A binding site made mostly of loops poses an awkward chemical problem. It presents exposed backbone, charged and polar side chains, and scattered nonpolar surface, and a binder must compensate for the water it strips from each polar group. The target here was such a site on a superoxide dismutase family protein from an Alphaproteobacteria bacterium.

Target sequence: MRSSSLIFCSLIFSTIPLTHAKACDEHDKHASHPLASASATLMDQAKKELGTLSLRETPNGILAQIHVEHTPAGWHGIHIHAQGLCAQGDFADAGAHASQQPHKDHQHITSHGFLVKDGYHSGDMPNIWVHKDGTARVDFFLPHQTLATFLDEDGAAVILHAQKDDYQSQPAGNAGARIACGVLNKR

Starting design, an 87-residue helical minibinder: MSRERRRELRRRLMEVYAELSRIADNGEVNRGEFEEALRKLEEILEEYAEDIPEEDREEMEEIIESGNPLLIAELQRYMFRNIRRLE

Structure prediction before any mutation:
Amino acid sequence: MRSSSLIFCSLIFSTIPLTHAKACDEHDKHASHPLASASATLMDQAKKELGTLSLRETPNGILAQIHVEHTPAGWHGIHIHAQGLCAQGDFADAGAHASQQPHKDHQHITSHGFLVKDGYHSGDMPNIWVHKDGTARVDFFLPHQTLATFLDEDGAAVILHAQKDDYQSQPAGNAGARIACGVLNKR
Amino acid sequence: MSRERRRELRRRLMEVYAELSRIADNGEVNRGEFEEALRKLEEILEEYAEDIPEEDREEMEEIIESGNPLLIAELQRYMFRNIRRLE
Repeated sequence: MRSSSLIFCSLIFSTIPLTHAKACDEHDKHASHPLASASATLMDQAKKELGTLSLRETPNGILAQIHVEHTPAGWHGIHIHAQGLCAQGDFADAGAHASQQPHKDHQHITSHGFLVKDGYHSGDMPNIWVHKDGTARVDFFLPHQTLATFLDEDGAAVILHAQKDDYQSQPAGNAGARIACGVLNKR
Repeated sequence: MSRERRRELRRRLMEVYAELSRIADNGEVNRGEFEEALRKLEEILEEYAEDIPEEDREEMEEIIESGNPLLIAELQRYMFRNIRRLE
């Protein structure tokens, strides 16, 4: 236990107003965030490490970098999911795709997918192509986003799906089973 | 609330939570499966009304009444807050 002697000499009435001259250096702070990074280690259902997704904030959005090995060849959907959990064997505990913060007016809901007019979810990402040797290395950009979008108190997980995201089917692009999961950790 | 009742509530919430995740992965949502999952949740909310904060219960009921699968993630957020609280 931290030493907690909160001995403030209680100023019951004593108010000595010490007004710093309101400094002319007062900032109107724009809604800017410190530049940050996060990463997830992708583990398949047999707990084999497949690779990583890293996310790096930039002034213009998030740079995402994916590197996998030992992964089935072909197209795979990859998404950020709303819960930072990968404990169930089919990764159902990661929940659905991450979307914008819940809105008290439920009528302002975005749809899944880059191909739809009222798309897309914050956690939507382009498919990756895995080569015959089981490897992929992909960079892409998520414009106008910050890590705060994903890393609330529920956390976030990255999910690799068995099939490609068709970028339009609701609610998840028909990407199929979750074949790998990684909890997204701020660095 | 008894230890047994708390464990049972948490278990039932987790079961529906996981069902909703699986439903969301399948392209166009199977309407029958989704409606059944929502019915199960509604039964939980009625049976355990005094064990779930009123604000959370009201938000979940509103989503259930909408029947909108685009709100699965929001529904799951309220469910997961309660799963965590009951641990």

All structures and outcomes below were computed rather than measured, with each swap's effect inferred from a structure prediction model's assessment of the interface.

The binder's first helix lay against the target's Ala92, Asp93 and Arg178, and its third helix met the target's His106. Its fourth helix ran from the target's Ile109 past Gln83 and Leu85 to the acidic stretch from Asp152 to Asp154. Each step altered the binder and was compared with the baseline, the best design up to that point.

The first step combined Ser21Glu, Ala24Gly, Glu28Lys and Phe80Trp, and predicted affinity fell sharply. The variant could not be placed reliably on the target. Ser21, in the first helix, had fitted against the target's Ala92 and Gly95 and hydrogen-bonded to the Ala92 backbone, while Phe80, in the fourth, had rested on Gln83 and Leu85. Positions 24 and 28 had been peripheral. Larger side chains may have crowded the two close contacts, but no single swap could be blamed.

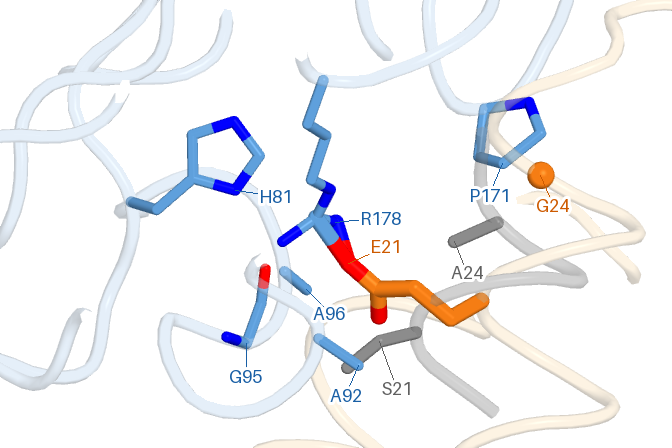
Ser21Glu and Ala24Gly near the target's Ala92, Gly95, Pro171 and Arg178, with old side chains in gray, new ones in orange and target residues in blue. Throughout, dashed lines are the polar contacts of just the one model drawn; the text counts only contacts that most of the models share.

Ile63Met, Glu74Ser, Arg77Met and Arg84Gln were together predicted to weaken binding greatly, again leaving no trustworthy placement. Ile63 and Glu74 had both contacted the target's His106. On the fourth helix, Arg77 had formed a salt bridge with the target's Asp152, and Arg84 with Glu153 and Asp154. Removing positive charge opposite an acidic loop was a plausible cause, though it was not tested separately.

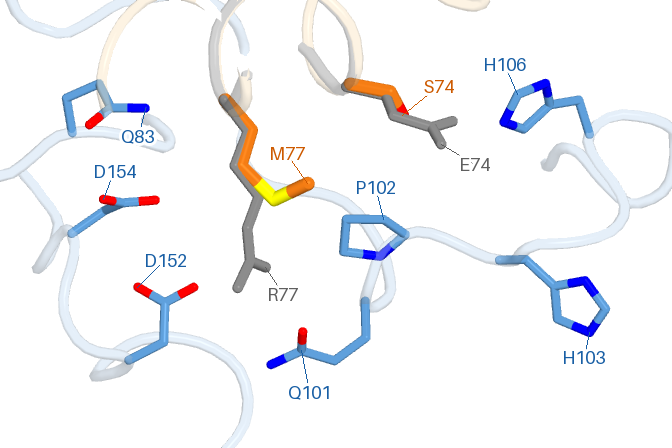
Arg77Met and Glu74Ser, with the variant laid onto the earlier pose, near the target's Pro102, His106, Asp152 and Asp154.

Tyr17His, in the first helix, was predicted to strengthen binding. Tyrosine had leaned on the target's Gln83, Asp93 and Gly95. Histidine kept the Asp93 contact and hydrogen-bonded to Gln83, suggesting that a compact ring with polar nitrogens suited this spot. Although the binder's Ser21 and Arg84 each lost a hydrogen bond involving backbone, this variant became the baseline.

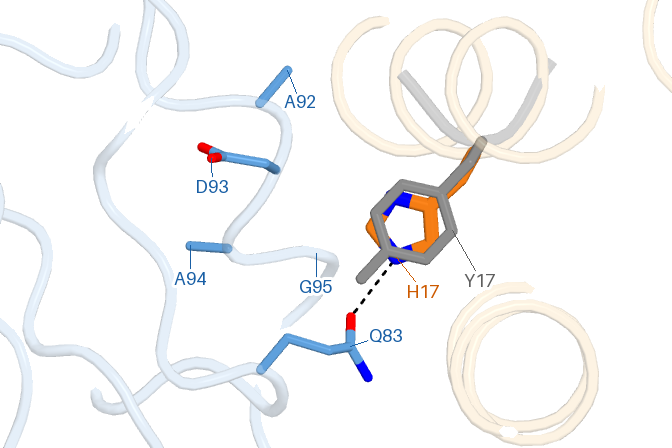
Tyr17His beside the target's Gln83, Ala92, Asp93 and Gly95.

Ser66Ile left predicted affinity essentially unchanged. In the third helix, serine had made no consistent contact, whereas isoleucine reached the target's His106. Small gains elsewhere came with the loss of a hydrogen bond from the binder's Gly27 backbone to the target's Asn174. An added contact was evidently no guarantee of improvement, and the swap was not kept.

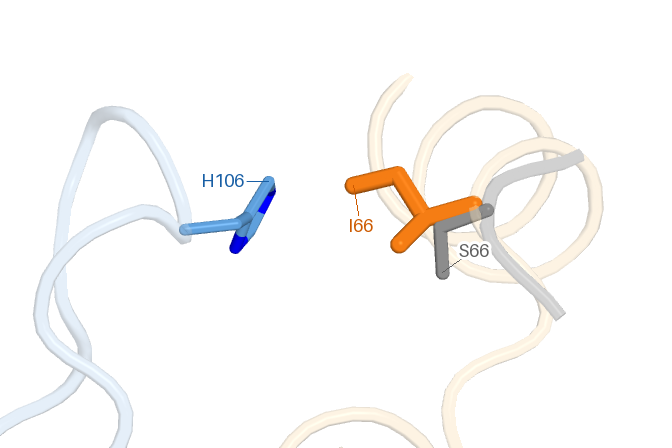
Ser66Ile next to the target's His106.

The calculation strongly disfavored the combination of Glu28Asn, Glu62Val, Ala73Arg and Gln76Gly, for which it found no dependable binding arrangement. Glu28, Glu62 and Ala73 had only grazed the target, but Gln76 had lain against its Gly95 and hydrogen-bonded to the Ala96 backbone. Glycine could not supply that side-chain bond and tends to destabilize helices, while arginine at nearby position 73 may have been too bulky.

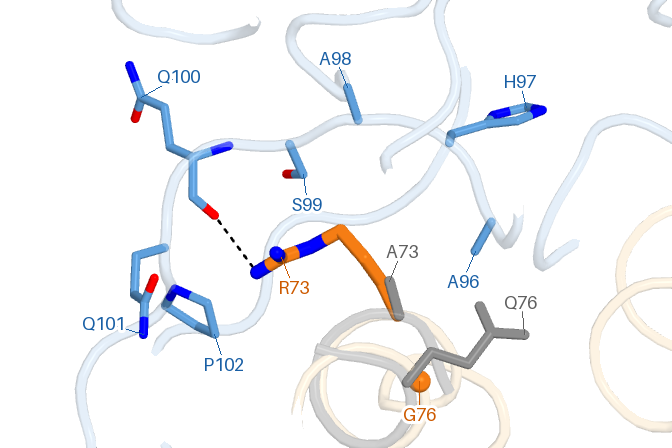
Ala73Arg and Gln76Gly along the target's loop from Ala96 to Pro102.

Phe80Val was predicted to diminish binding severely. In this baseline, the phenyl ring spanned the target's Gln83, Leu85 and Asp154, of which valine reached only Gln83. The binder also lost the His17 hydrogen bond to Gln83 and the Arg84 salt bridge to Glu153, despite some new contacts elsewhere. The ring therefore seemed both to cover surface and to help seat the neighboring polar contacts.

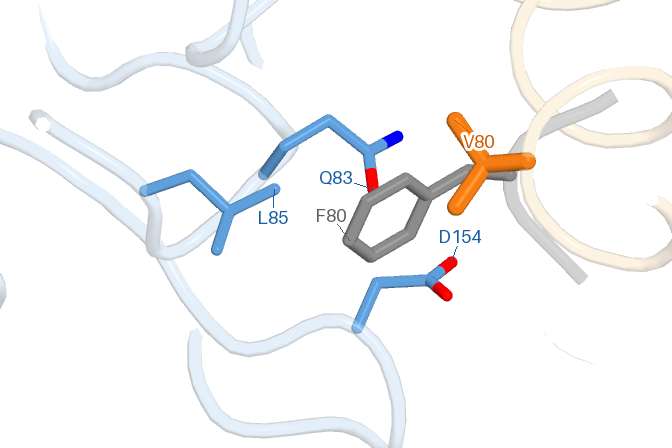
Phe80Val facing the target's Gln83, Leu85 and Asp154.

With Ala18Leu, Arg22Leu, Val29Phe and Leu71Asn, predicted affinity dropped steeply. Leu18 gained contact with the target's Ala92 and Asp93, but Leu22 could not replace arginine's salt bridge to Asp90. In the binder's loop, Phe29 only skimmed the target's Pro171, where valine had sat snugly. On the fourth helix, Asn71 still met the target's Ile109 but no longer His106. Any of these losses could have contributed.

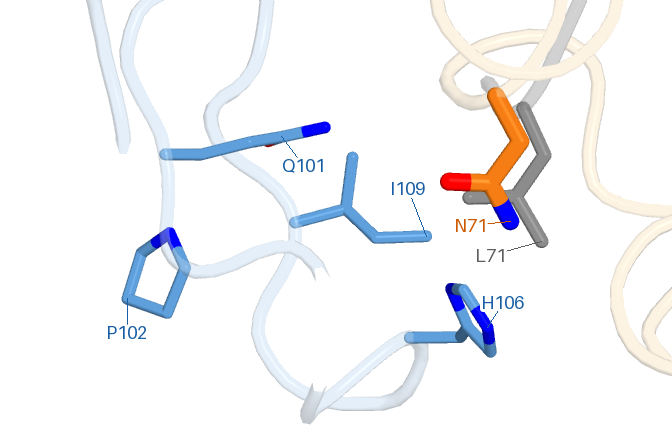
Leu71Asn near the target's Pro102, His106 and Ile109.

Glu62Phe was predicted to be harmless, with no clear benefit. The third-helix glutamate had only brushed the target's Lys104 and His106. Phenylalanine settled against His106, but the binder's Leu71 lost its contact with that residue, so one contact may simply have replaced another. The baseline kept glutamate.

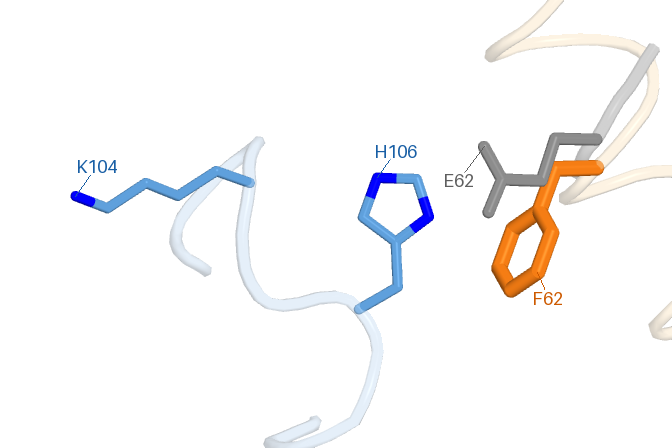
Glu62Phe beside the target's Lys104 and His106.

His17Phe was predicted to be very harmful. Histidine had hydrogen-bonded to the target's Gln83 and touched Asp93, whereas phenylalanine held no lasting contact. The binder's Gly27, Val29 and Leu71 also lost contacts, while Ala18, Arg22 and Ala24 gained some. With histidine preferred over both tyrosine and phenylalanine, the position appeared to need well-placed polar atoms as well as a ring.

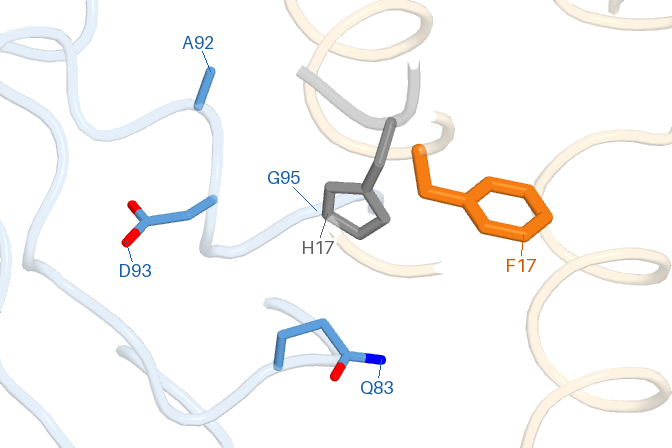
His17Phe near the target's Gln83, Ala92, Asp93 and Gly95.

Gly27Pro, in the loop after the first helix, lowered predicted affinity substantially. Glycine's backbone had hydrogen-bonded to the target's Asn174. Proline touched Asn174 without that bond, and the binder's Val29 came away from the target's Pro171. Proline lacks a backbone NH and restricts the chain's shape, either of which might have mattered.

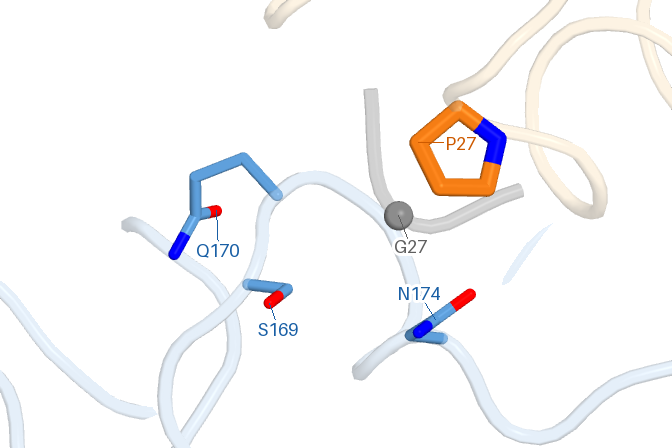
Gly27Pro near the target's Ser169, Gln170 and Asn174.

A step combining Ala18Asn, Asp25Pro, Leu70Tyr and Glu74Tyr was heavily disfavored by the calculation. Asn18 gained contact with the target's Gln88, Ala92 and Asp93, and Tyr74 pressed on Pro102, which glutamate had only skimmed. However, Pro25 exchanged aspartate's salt bridge to the target's Arg178 for a backbone hydrogen bond to Gly176, and Tyr70 kept leucine's contact with Gln170 but lost Ile109. Proline may also have distorted the first helix, although the individual effects remained unresolved.

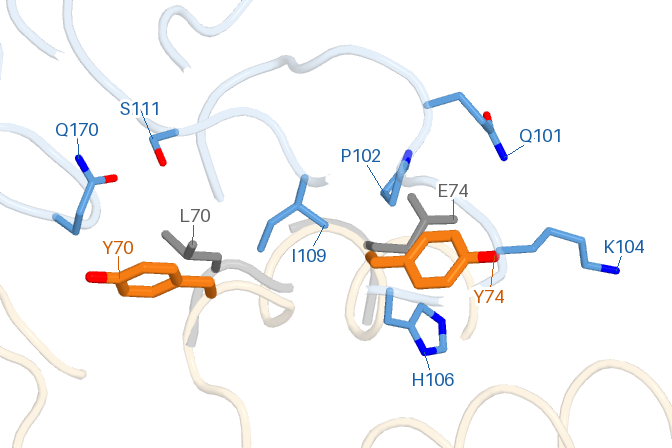
Glu74Tyr and Leu70Tyr near the target's Pro102, His106, Ile109 and Gln170.

Asp25Tyr, Glu62Arg, Asn68Gln and Gln76Asn were jointly predicted to weaken binding markedly, and the binder adopted a different pose. Tyr25 lay against the target's Ala96 and Pro171, giving up the Arg178 salt bridge. The shorter Asn76 hydrogen-bonded to the target's Gln83 instead of the Ala96 backbone, and neither Arg62 nor Gln68 found a steady partner. The lost polar contacts may have helped to fix the original orientation.

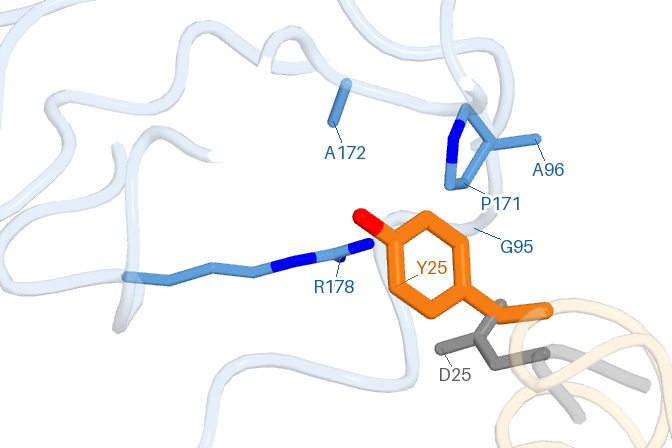
Asp25Tyr, with the old binder laid onto the new pose, near the target's Ala96, Pro171 and Arg178.

Predicted affinity rose with Ala18Val, Ser66Ile, Ala73Gly and Glu74Arg, and all four entered the baseline. Where glutamate had made only glancing contact, Arg74 hydrogen-bonded to the backbone of the target's His103, Asp105 and His108, and both bonded to and lay against His106. Arginine's long reach and multiple hydrogen-bond donors suit a loop with exposed carbonyls.

Meanwhile, Val18 nestled against the target's Gln88, Ala92 and Asp93, which alanine had at most grazed. Ile66 met the target's His106, and Gly73 stayed marginal. The binder's His17 shifted its hydrogen bond from Gln83 to the Asp93 backbone, Glu59 gained one to His106, and Gly27 lost its bond to Asn174. Arg74 was an attractive explanation for the gain, but no variant isolated it.

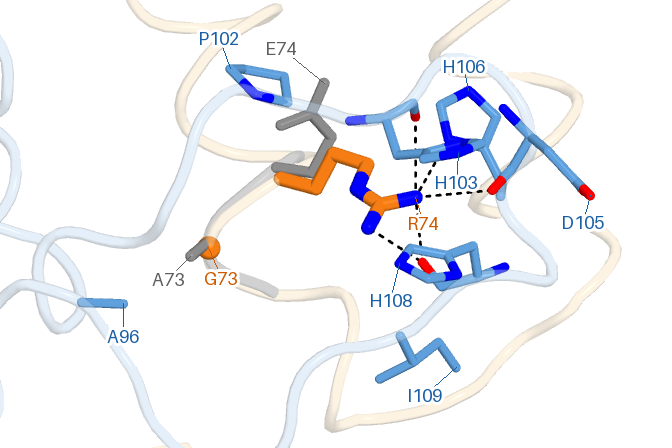
Glu74Arg and Ala73Gly near the target's Ala96, His103, Asp105, His106 and His108.

Met14Gly, Ala24Ile, Arg74Tyr and Phe80Leu together caused a large fall in predicted affinity. Tyr74 still touched the target's His106 but made none of arginine's hydrogen bonds, and Leu80 retained Gln83 and Leu85 while losing Asp154. In the first helix, Gly14 gave up a faint contact with the target's Leu85, and Ile24 gained contact with Ala96 and Pro171. The damage could not be assigned to position 74 alone.

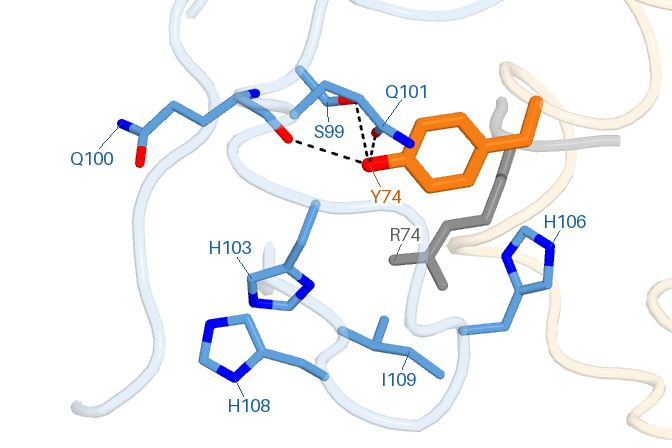
Arg74Tyr beside the target's His103, His106, His108 and Ile109.

Phe80Leu by itself was also predicted to diminish binding greatly. This time leucine touched only the target's Gln83, losing Leu85 and Asp154. The binder's Arg74 lost its bond to the His103 backbone, and Arg84 lay less closely against Glu153, with small gains at Asn68 and Leu70 failing to compensate. As with valine, a nonpolar side chain seemed insufficient without the breadth of the ring.

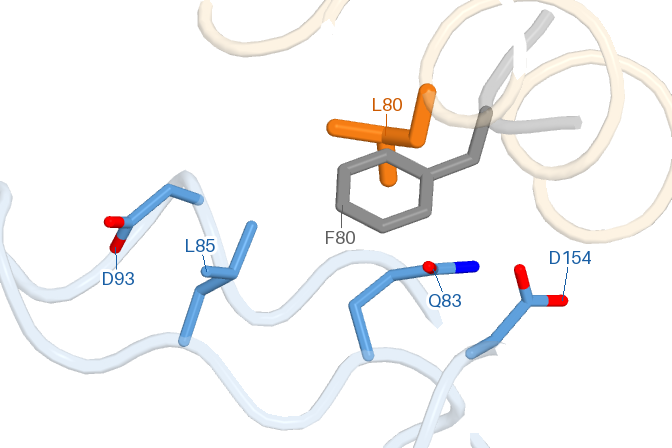
Phe80Leu facing the target's Gln83, Leu85, Asp93 and Asp154.

Reversing a charge in the second helix with Arg31Glu made no appreciable difference to predicted binding. Neither side chain engaged the target consistently, which probably explained the tolerance. The baseline retained arginine.

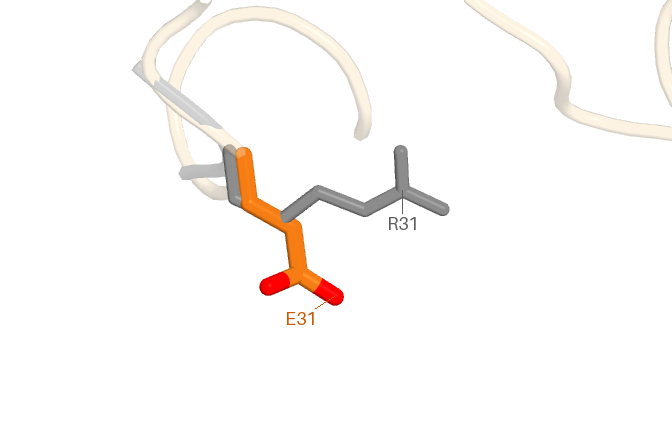
Arg31Glu, with no target residue close enough to be drawn.

Glu28Lys was neutral in the calculation and was not adopted. This binder loop position had no steady target contact with either charge. The result suggested that the other swaps caused the failure in the first step, although the baseline had since changed.

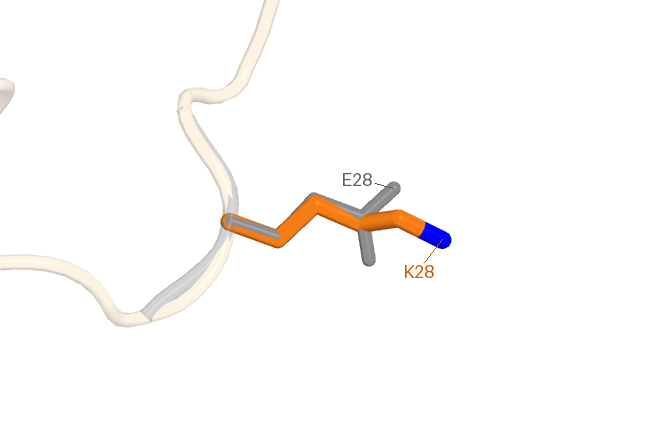
Glu28Lys, with no target residue near enough to be shown.

The best design overall carried Tyr17His, Ala18Val, Ser66Ile, Ala73Gly and Glu74Arg. The calculation favored it far above the starting design and modelled its interface with confidence.

Final design: MSRERRRELRRRLMEVHVELSRIADNGEVNRGEFEEALRKLEEILEEYAEDIPEEDREEMEEIIEIGNPLLIGRLQRYMFRNIRRLE

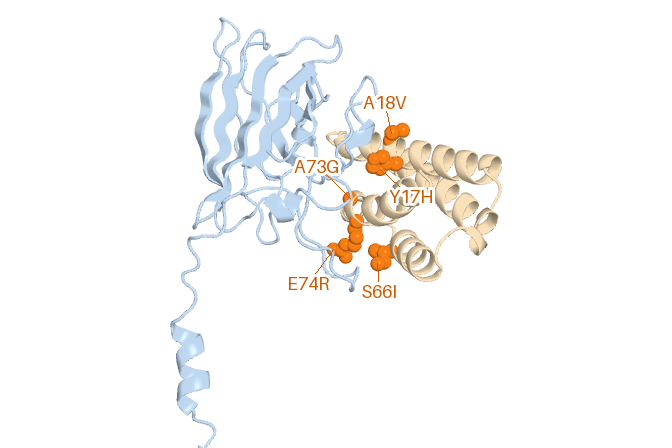
The whole final complex, with the target in pale blue, the binder in pale orange and side chains that differ from the start as orange spheres.

For this target, the predictions most clearly favored three binder residues, each tested by single swaps. They were phenylalanine at 80 across the target's Gln83, Leu85 and Asp154, histidine at 17 beside Gln83 and Asp93, and glycine rather than proline at loop position 27.

Support for the rest came from modelled contacts and combined swaps. The favored design placed arginine at 74 against the backbone of the target's His103 to His108 loop. It matched charges, with binder Arg77 and Arg84 facing the target's Asp152 to Asp154, Arg22 facing Asp90, and Asp25 facing Arg178. Small, polar Ser21 and longer Gln76 bonded to the target's backbone at Ala92 and Ala96, respectively. Aliphatic side chains at binder positions 18, 29, 70 and 71 covered the target's Ala92, Pro171 and Ile109.

The predictions argued against smaller aliphatic side chains at 80, phenylalanine at 17 and proline at 27, and more tentatively against removing salt bridges or backbone hydrogen bonds. Extra nonpolar contact with the target's His106 from position 62 or 66 brought no predicted benefit alone, and charge reversals at 28 and 31 were tolerated.